Mutating a nanobody against a plasmid transfer protein

The target was a plasmid transfer protein from Enterobacteriaceae, with this sequence: MNPIITAHQEIVIENSVRYIELLKSEATKILDEYWETWKARNQLISQTTYANGGKFMPGRFAPVFRKVGSSQKLTIVWKDFSPRFKNKIEHHGVVVKPKLGGYSVSCFKNALDWELEMIQETENKIKPIRDLLAEYHQRKLADIKRLEKLKRLI

The starting nanobody, numbered sequentially along its chain, was: QVQLQESGGGLVQAGSSLRLACAATGSTLSIFTVGWYRQAPGKQRGMVAIITRSGKAFYADSVKGRFTISRDNAKNTVYLQMNSLKPEDTATYYCHADTFDGPYENGVEYNYWGQGTQVTVSS

Predicted structure:
């Protein structure tokens, strides 16, 4: 085993891990802003003082982090929170299925106009982060496999 | 332990102004979304104003244009400036602070309430 070669591979793997952490930190800011705004608007809509027939539909969609598969790939998905779950854990919902090429307006059926605007603005910011998370996860997995192969050749 | 203390309530005449303050101990308010809520006797507690961690403010329609929420992180305090007060603004005003464990599939929210301050607006 050449210890310089394996040490180099370990550094490359560690850099991918660090980049994934930085991307997650940046996405957290974007997701937090969406959630705070979205919850505030839902609160305002739900407490209208209209007569008994006056109703507003609250927003349905919000983005979350998700780990997927056996490799625990970190990604960002949209969830549909309507209907409301009997369990009071706030982040339960149904994952919105993206279409070929990602999330478009048609993925968010029955979203209100204010919510669609927020979704589009937020998805424009998080889509490049989602793509980079996937890319660095793939690099990390490939480099781990390469390191294991190098250890076996010795 | 996070504790919220409201102050600045009182009895005033319609058209007057009041400034409510919500001061925190046990943590910095900069990590919270902070809101003012009010409850009149026999009514449900309702949102008045919310200010996000980034400083974005939201208001109930009944107070928009008259009330202003602001935060001063250096003083660890959130304010509600209430102008052009009306008798229908009479209520106990509560400070609420919400921290968010992050937008994870099973994320946890922690929230805290103050004890309330009375605002009474006479005609």

All structures and binding effects described here were predicted by computation, not measured in a laboratory.

The first trial was S54R in the binder's CDR2, where the serine only grazed the target's Glu33. The design ranked lower. It had no reliable modelled pose, so contacts could not explain why.

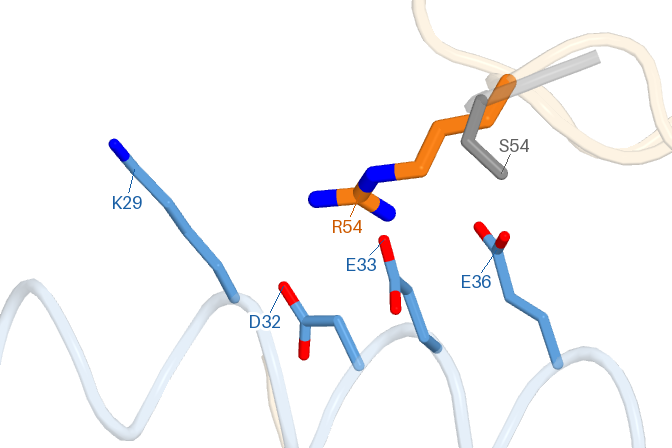
S54R, with the old side chain gray, the new one orange, and target Lys29, Asp32, Glu33 and Glu36 blue. Each close-up shows one of several predicted models, with close polar atoms joined by dashes; the description keeps to bonds found in a majority of the models.

Next came T52L, at a CDR2 threonine that rested against the target's helical Glu36. It was predicted to be tolerated, but was not kept. Leucine reached target Thr37 as well as Glu36, while the binder's Phe58 lost Thr37, so gains and losses may have cancelled.

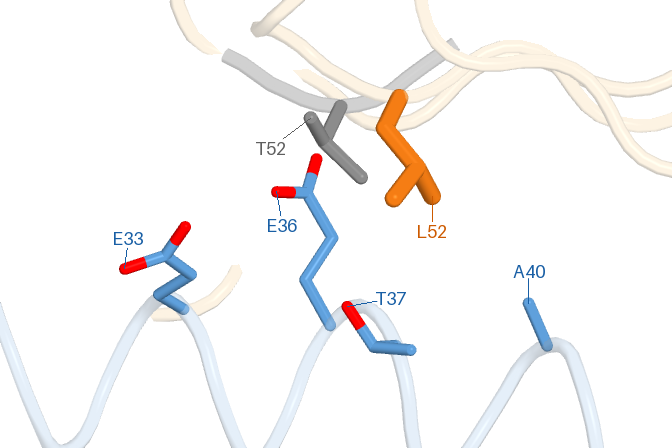
T52L beside target Glu33, Glu36, Thr37 and Ala40.

In CDR1, T33M replaced a threonine that hydrogen-bonded to target Glu36. The modelled interface improved, and this became the running best. Methionine lay against target Glu36 and Lys39, and the binder's Ile50 gained contact with Gln43. The added packing probably outweighed the lost hydrogen bond.

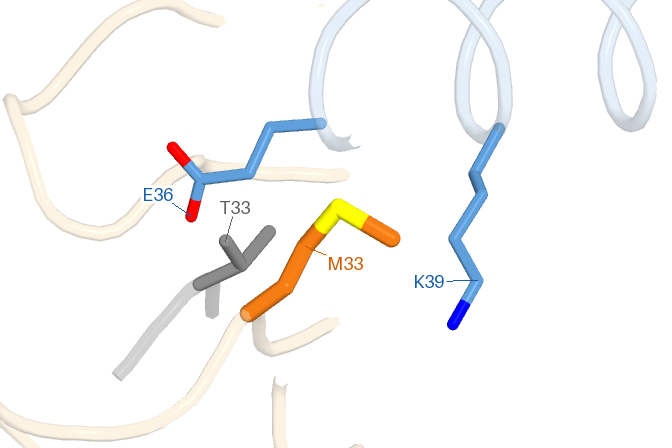
T33M with target Glu36 and Lys39.

G102M put a side chain on a CDR3 glycine that just brushed target Trp35. The ranking hardly moved, and glycine stayed. Methionine only skimmed target Trp35 and Val64, apparently burying too little surface to matter.

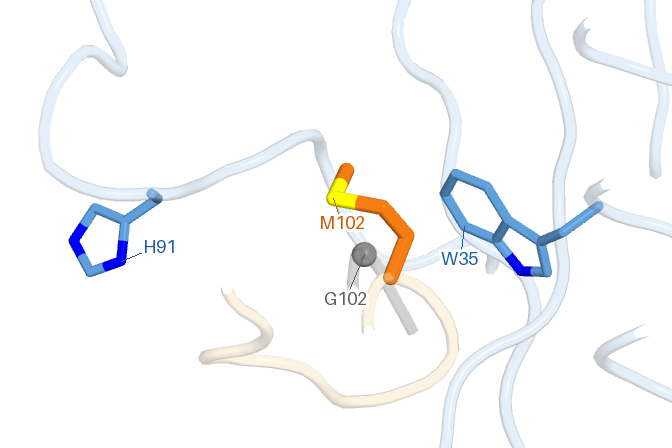
G102M near target Trp35 and His91.

R53Y replaced a CDR2 arginine that formed salt bridges with target Asp32 and Glu36 and a backbone hydrogen bond to Glu36. This design ranked far worse. Tyrosine merely leaned on Glu36, and new hydrogen bonds elsewhere did not compensate. Two acids a helical turn apart likely favored a positive charge between them.

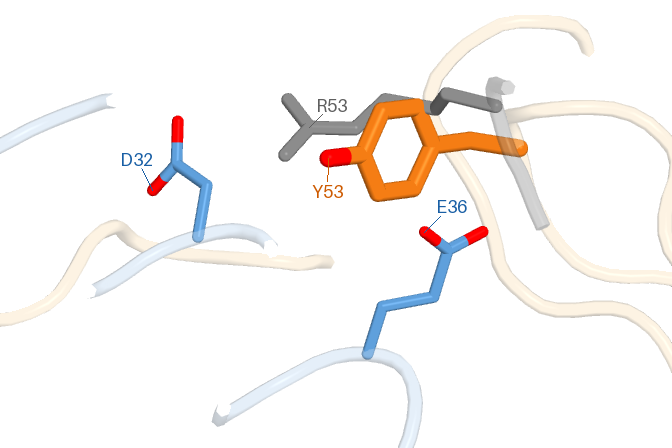
R53Y with target Asp32 and Glu36.

T52N returned to the binder threonine lying against target Glu36. The result was inferior by the score. Asparagine touched the same residue, leaving no obvious cause, though the tolerance of leucine suggested that this spot preferred some nonpolar surface.

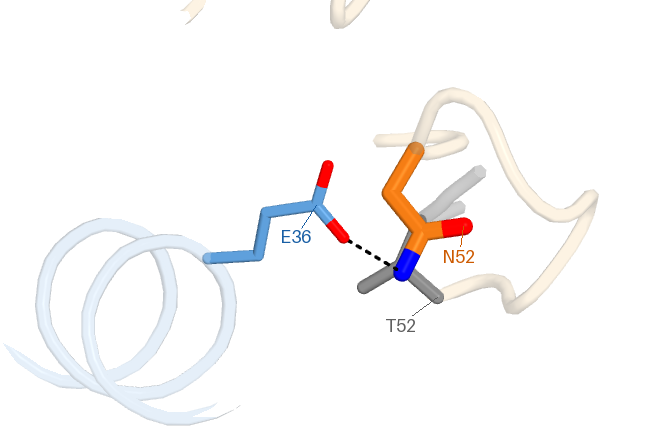
T52N beside target Glu36.

T99A altered a CDR3 residue with no lasting target contact. It was predicted to be neutral and was set aside. Alanine did not engage the target either, and the binder's neighboring Phe100 lost contact with Asp32 at no evident cost.

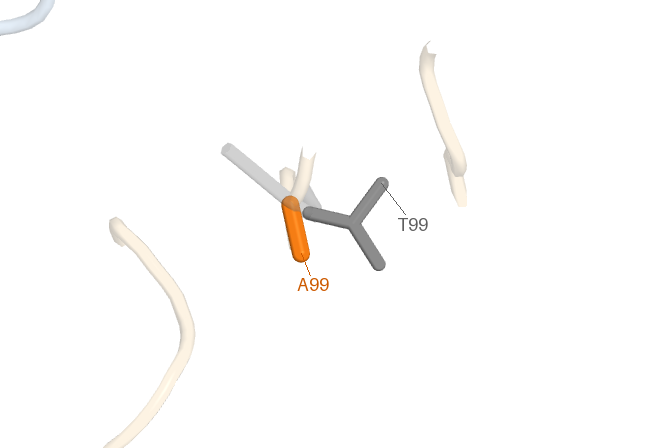
T99A, with no target residue close enough to be drawn.

F58W enlarged a CDR2 ring that sat on the target helix at Thr37, Ala40 and Arg41. It ranked about level, so phenylalanine remained. Tryptophan covered the same residues, suggesting that either aromatic ring could serve this patch.

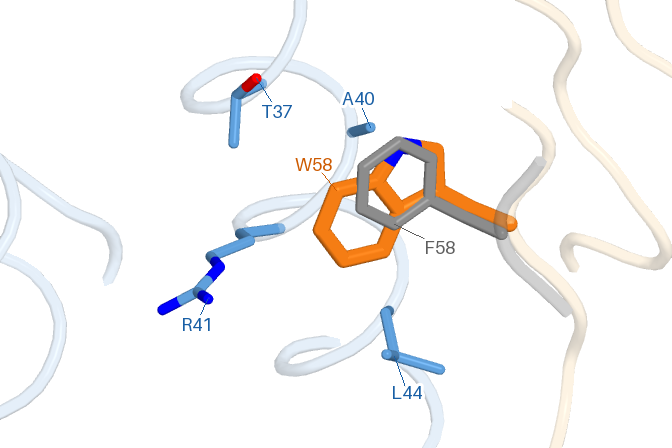
F58W with target Thr37, Ala40, Arg41 and Leu44.

M33F exchanged the binder methionine that lay along target Glu36 and Lys39. The modelled interface deteriorated. Phenylalanine kept those contacts and added Ala40, but the binder's Arg53 no longer packed against Asp32. A rigid, bulky ring may have fitted less easily than a flexible chain.

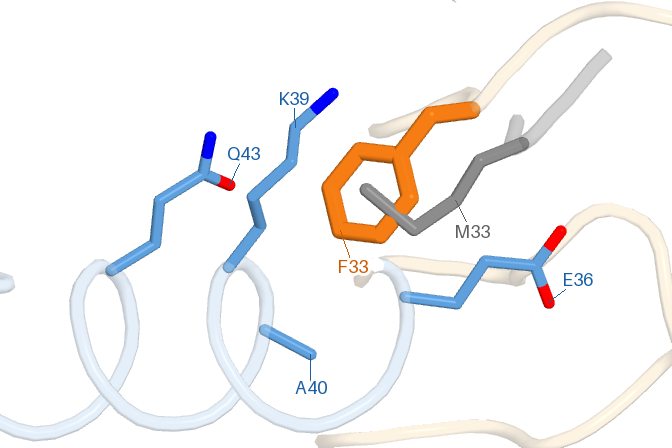
M33F with target Glu36, Lys39, Ala40 and Gln43.

F32P changed a CDR1 phenylalanine that had no consistent contact with the target. It was predicted to be advantageous and joined Met33 in the running best. Proline settled against target Glu36, although the binder's Arg53 and Phe100 lost some packing. Its ring restricts the backbone and may have steadied the loop against the helix.

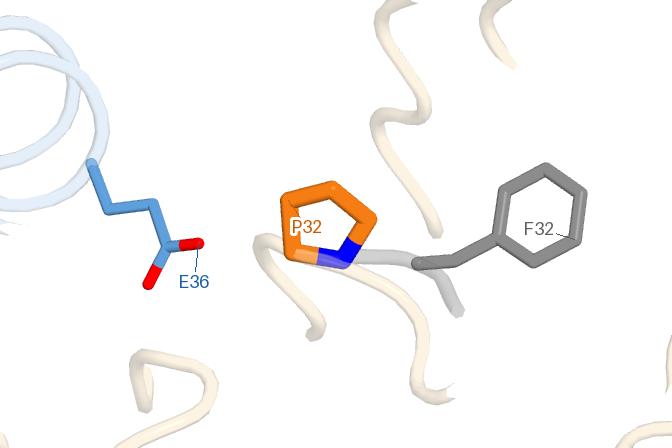
F32P beside target Glu36.

S54R was then tried on this background, where the binder's serine hydrogen-bonded to target Glu33. It ranked below the running best. Arginine made a salt bridge with target Glu36 and a hydrogen bond to the Lys29 backbone, but the Glu33 bond went, as did packing between the binder's Met33 and Glu36. Taken with the first trial, this suggested that a small residue suited the position, even among acids.

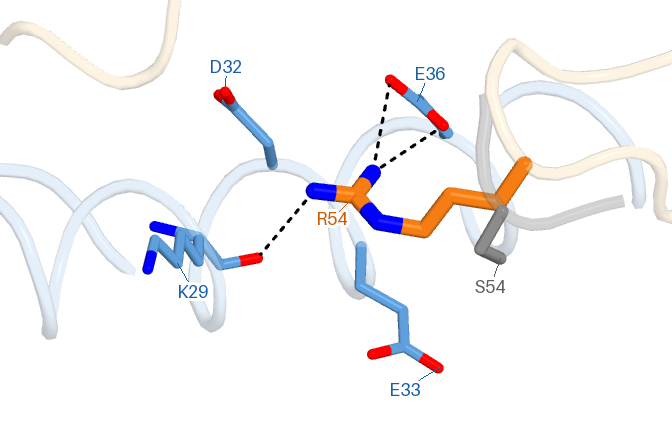
S54R with target Lys29, Asp32, Glu33 and Glu36.

N106D added a negative charge in CDR3, where the asparagine had only a glancing contact with His92 in a target loop. The ranking was essentially unchanged, and the mutation was dropped. Aspartate found no steady partner, as might be expected at the interface's edge.

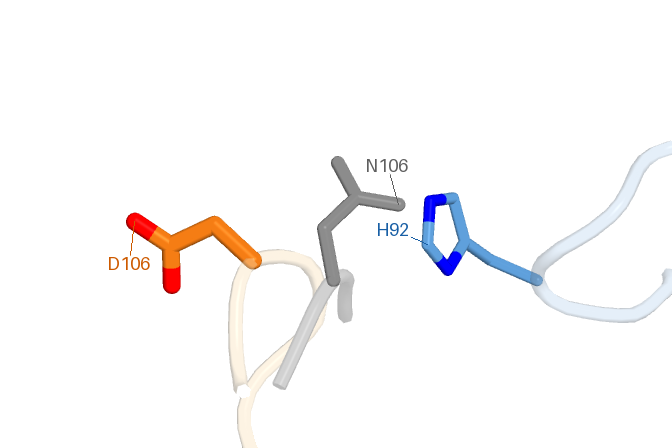
N106D near target His92.

F58R replaced the binder ring that was now resting on target Thr37 and Ala40. It was predicted to be severely damaging. No dependable pose emerged, so the reason remained uncertain. Arginine would have put a charge on a partly nonpolar patch that had accepted both aromatic rings, close to the target's own Arg41.

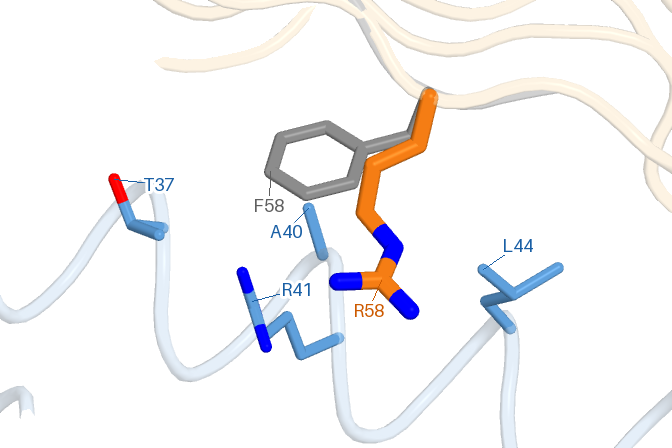
F58R laid onto the earlier design's pose, with target Thr37, Ala40, Arg41 and Leu44.

R53S+E109P changed two charged binder residues. Arg53 had paired with target Asp32 and Glu36, and Glu109 in CDR3 with target Lys39. The design ranked much lower. Serine still hydrogen-bonded to Glu36, proline made no stable contact, and packing on target Phe65 and Lys24 thinned. Losing the salt bridges was the likely cause, but this trial could not divide the blame.

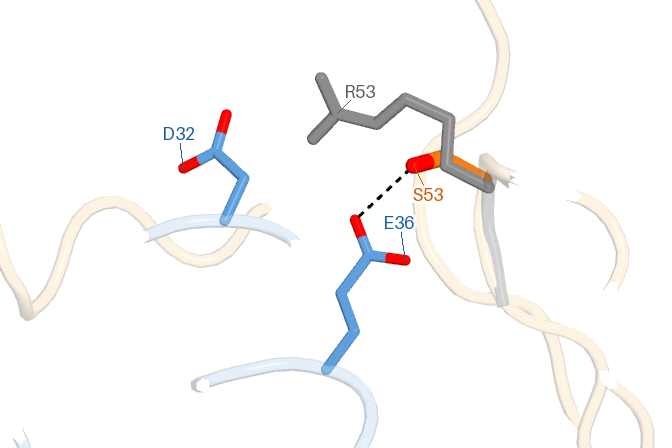
R53S with target Asp32 and Glu36.

L29S+M33S placed two serines in CDR1. Leu29 had no regular target contact, while Met33 by now touched target Glu36, Lys39 and Ala40. The pair was superior by the score, and both were carried forward. Ser29 stayed clear of the target and Ser33 touched only Glu36, so the contacts did not explain the gain. The loop may have sat more comfortably around Pro32, but neither mutation could be credited alone.

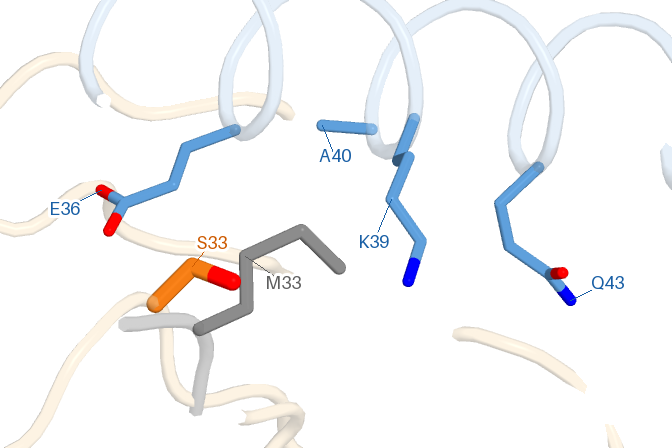
M33S with target Glu36, Lys39, Ala40 and Gln43.

E109W replaced the binder glutamate that packed against target Lys39 and formed a salt bridge with it. The modelled interface deteriorated sharply. Tryptophan lay against target Trp35 and Lys39 but could not pair with the lysine's charge. With no other mutation present, this pointed to the salt bridge as worth more than added packing.

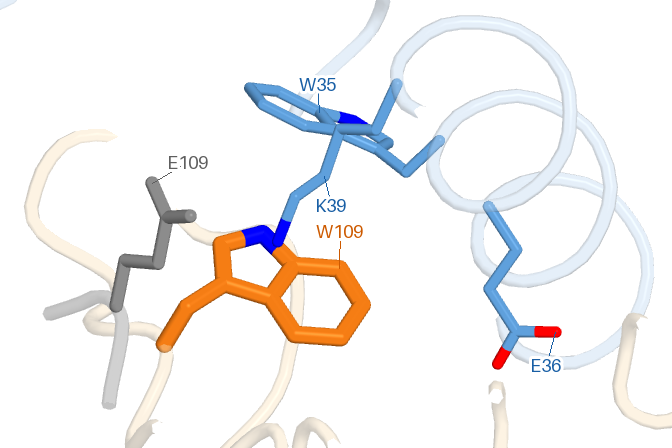
E109W with target Trp35, Glu36 and Lys39.

P103W changed a CDR3 proline that nestled against target Leu31, Trp35 and Phe65, with a backbone-to-backbone hydrogen bond to Phe65 in a target strand. It ranked higher and became the running best. Tryptophan kept that bond and the Leu31 and Trp35 contacts, traded packing on Phe65 for Asp32, and hydrogen-bonded to Asp32. The binder's Tyr104 also reached target Lys67, while its Phe100 left Trp35. An indole offers both a broad nonpolar face and a hydrogen-bond donor, which probably suited this greasy patch with an acid at its rim.

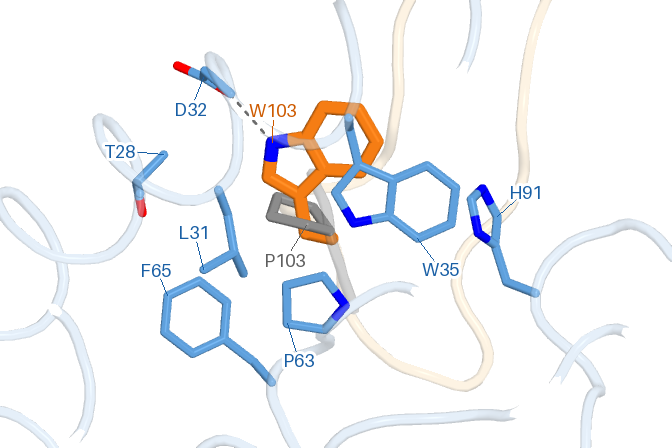
P103W with target Thr28, Leu31, Asp32, Trp35, Pro63, Phe65 and His91.

That design was the best overall. It differed from the start by L29S+F32P+T33S+P103W and ranked far better, with a confidently predicted interface. Its sequence was: QVQLQESGGGLVQAGSSLRLACAATGSTSSIPSVGWYRQAPGKQRGMVAIITRSGKAFYADSVKGRFTISRDNAKNTVYLQMNSLKPEDTATYYCHADTFDGWYENGVEYNYWGQGTQVTVSS

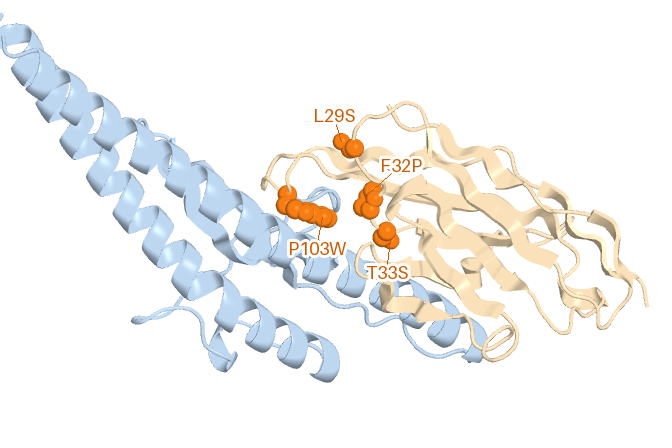
The final complex, with the target pale blue, the binder pale orange and side chains that differ from the start as orange spheres.

So what did this target want from a binder? Above all, the predictions favored matching the charges along its helix. That meant arginine at binder position 53 for target Asp32 and Glu36, and glutamate at 109 for target Lys39. They also favored an aromatic ring at 58 over target Thr37, Ala40 and Arg41, and tryptophan at 103 against target Leu31, Asp32 and Trp35. In CDR1 they preferred proline at 32, with serines at 29 and 33 supported only as a pair.

Other binder residues contributed to the modelled interface but were never varied. Met47 and Ile50 packed along the target helix, Lys56 and Asp98 paired with target Glu33 and Lys39, and Tyr104 and Glu105 engaged the target around Phe65 and Arg66.

The predictions argued against giving up the charge at binder positions 53 or 109, and against arginine at 54 or 58, asparagine at 52 and phenylalanine at 33. The substitutions tried at 99, 102 and 106 made little difference. Extra contacts alone did not earn a better predicted rank, and the chemistry had to suit the patch beneath.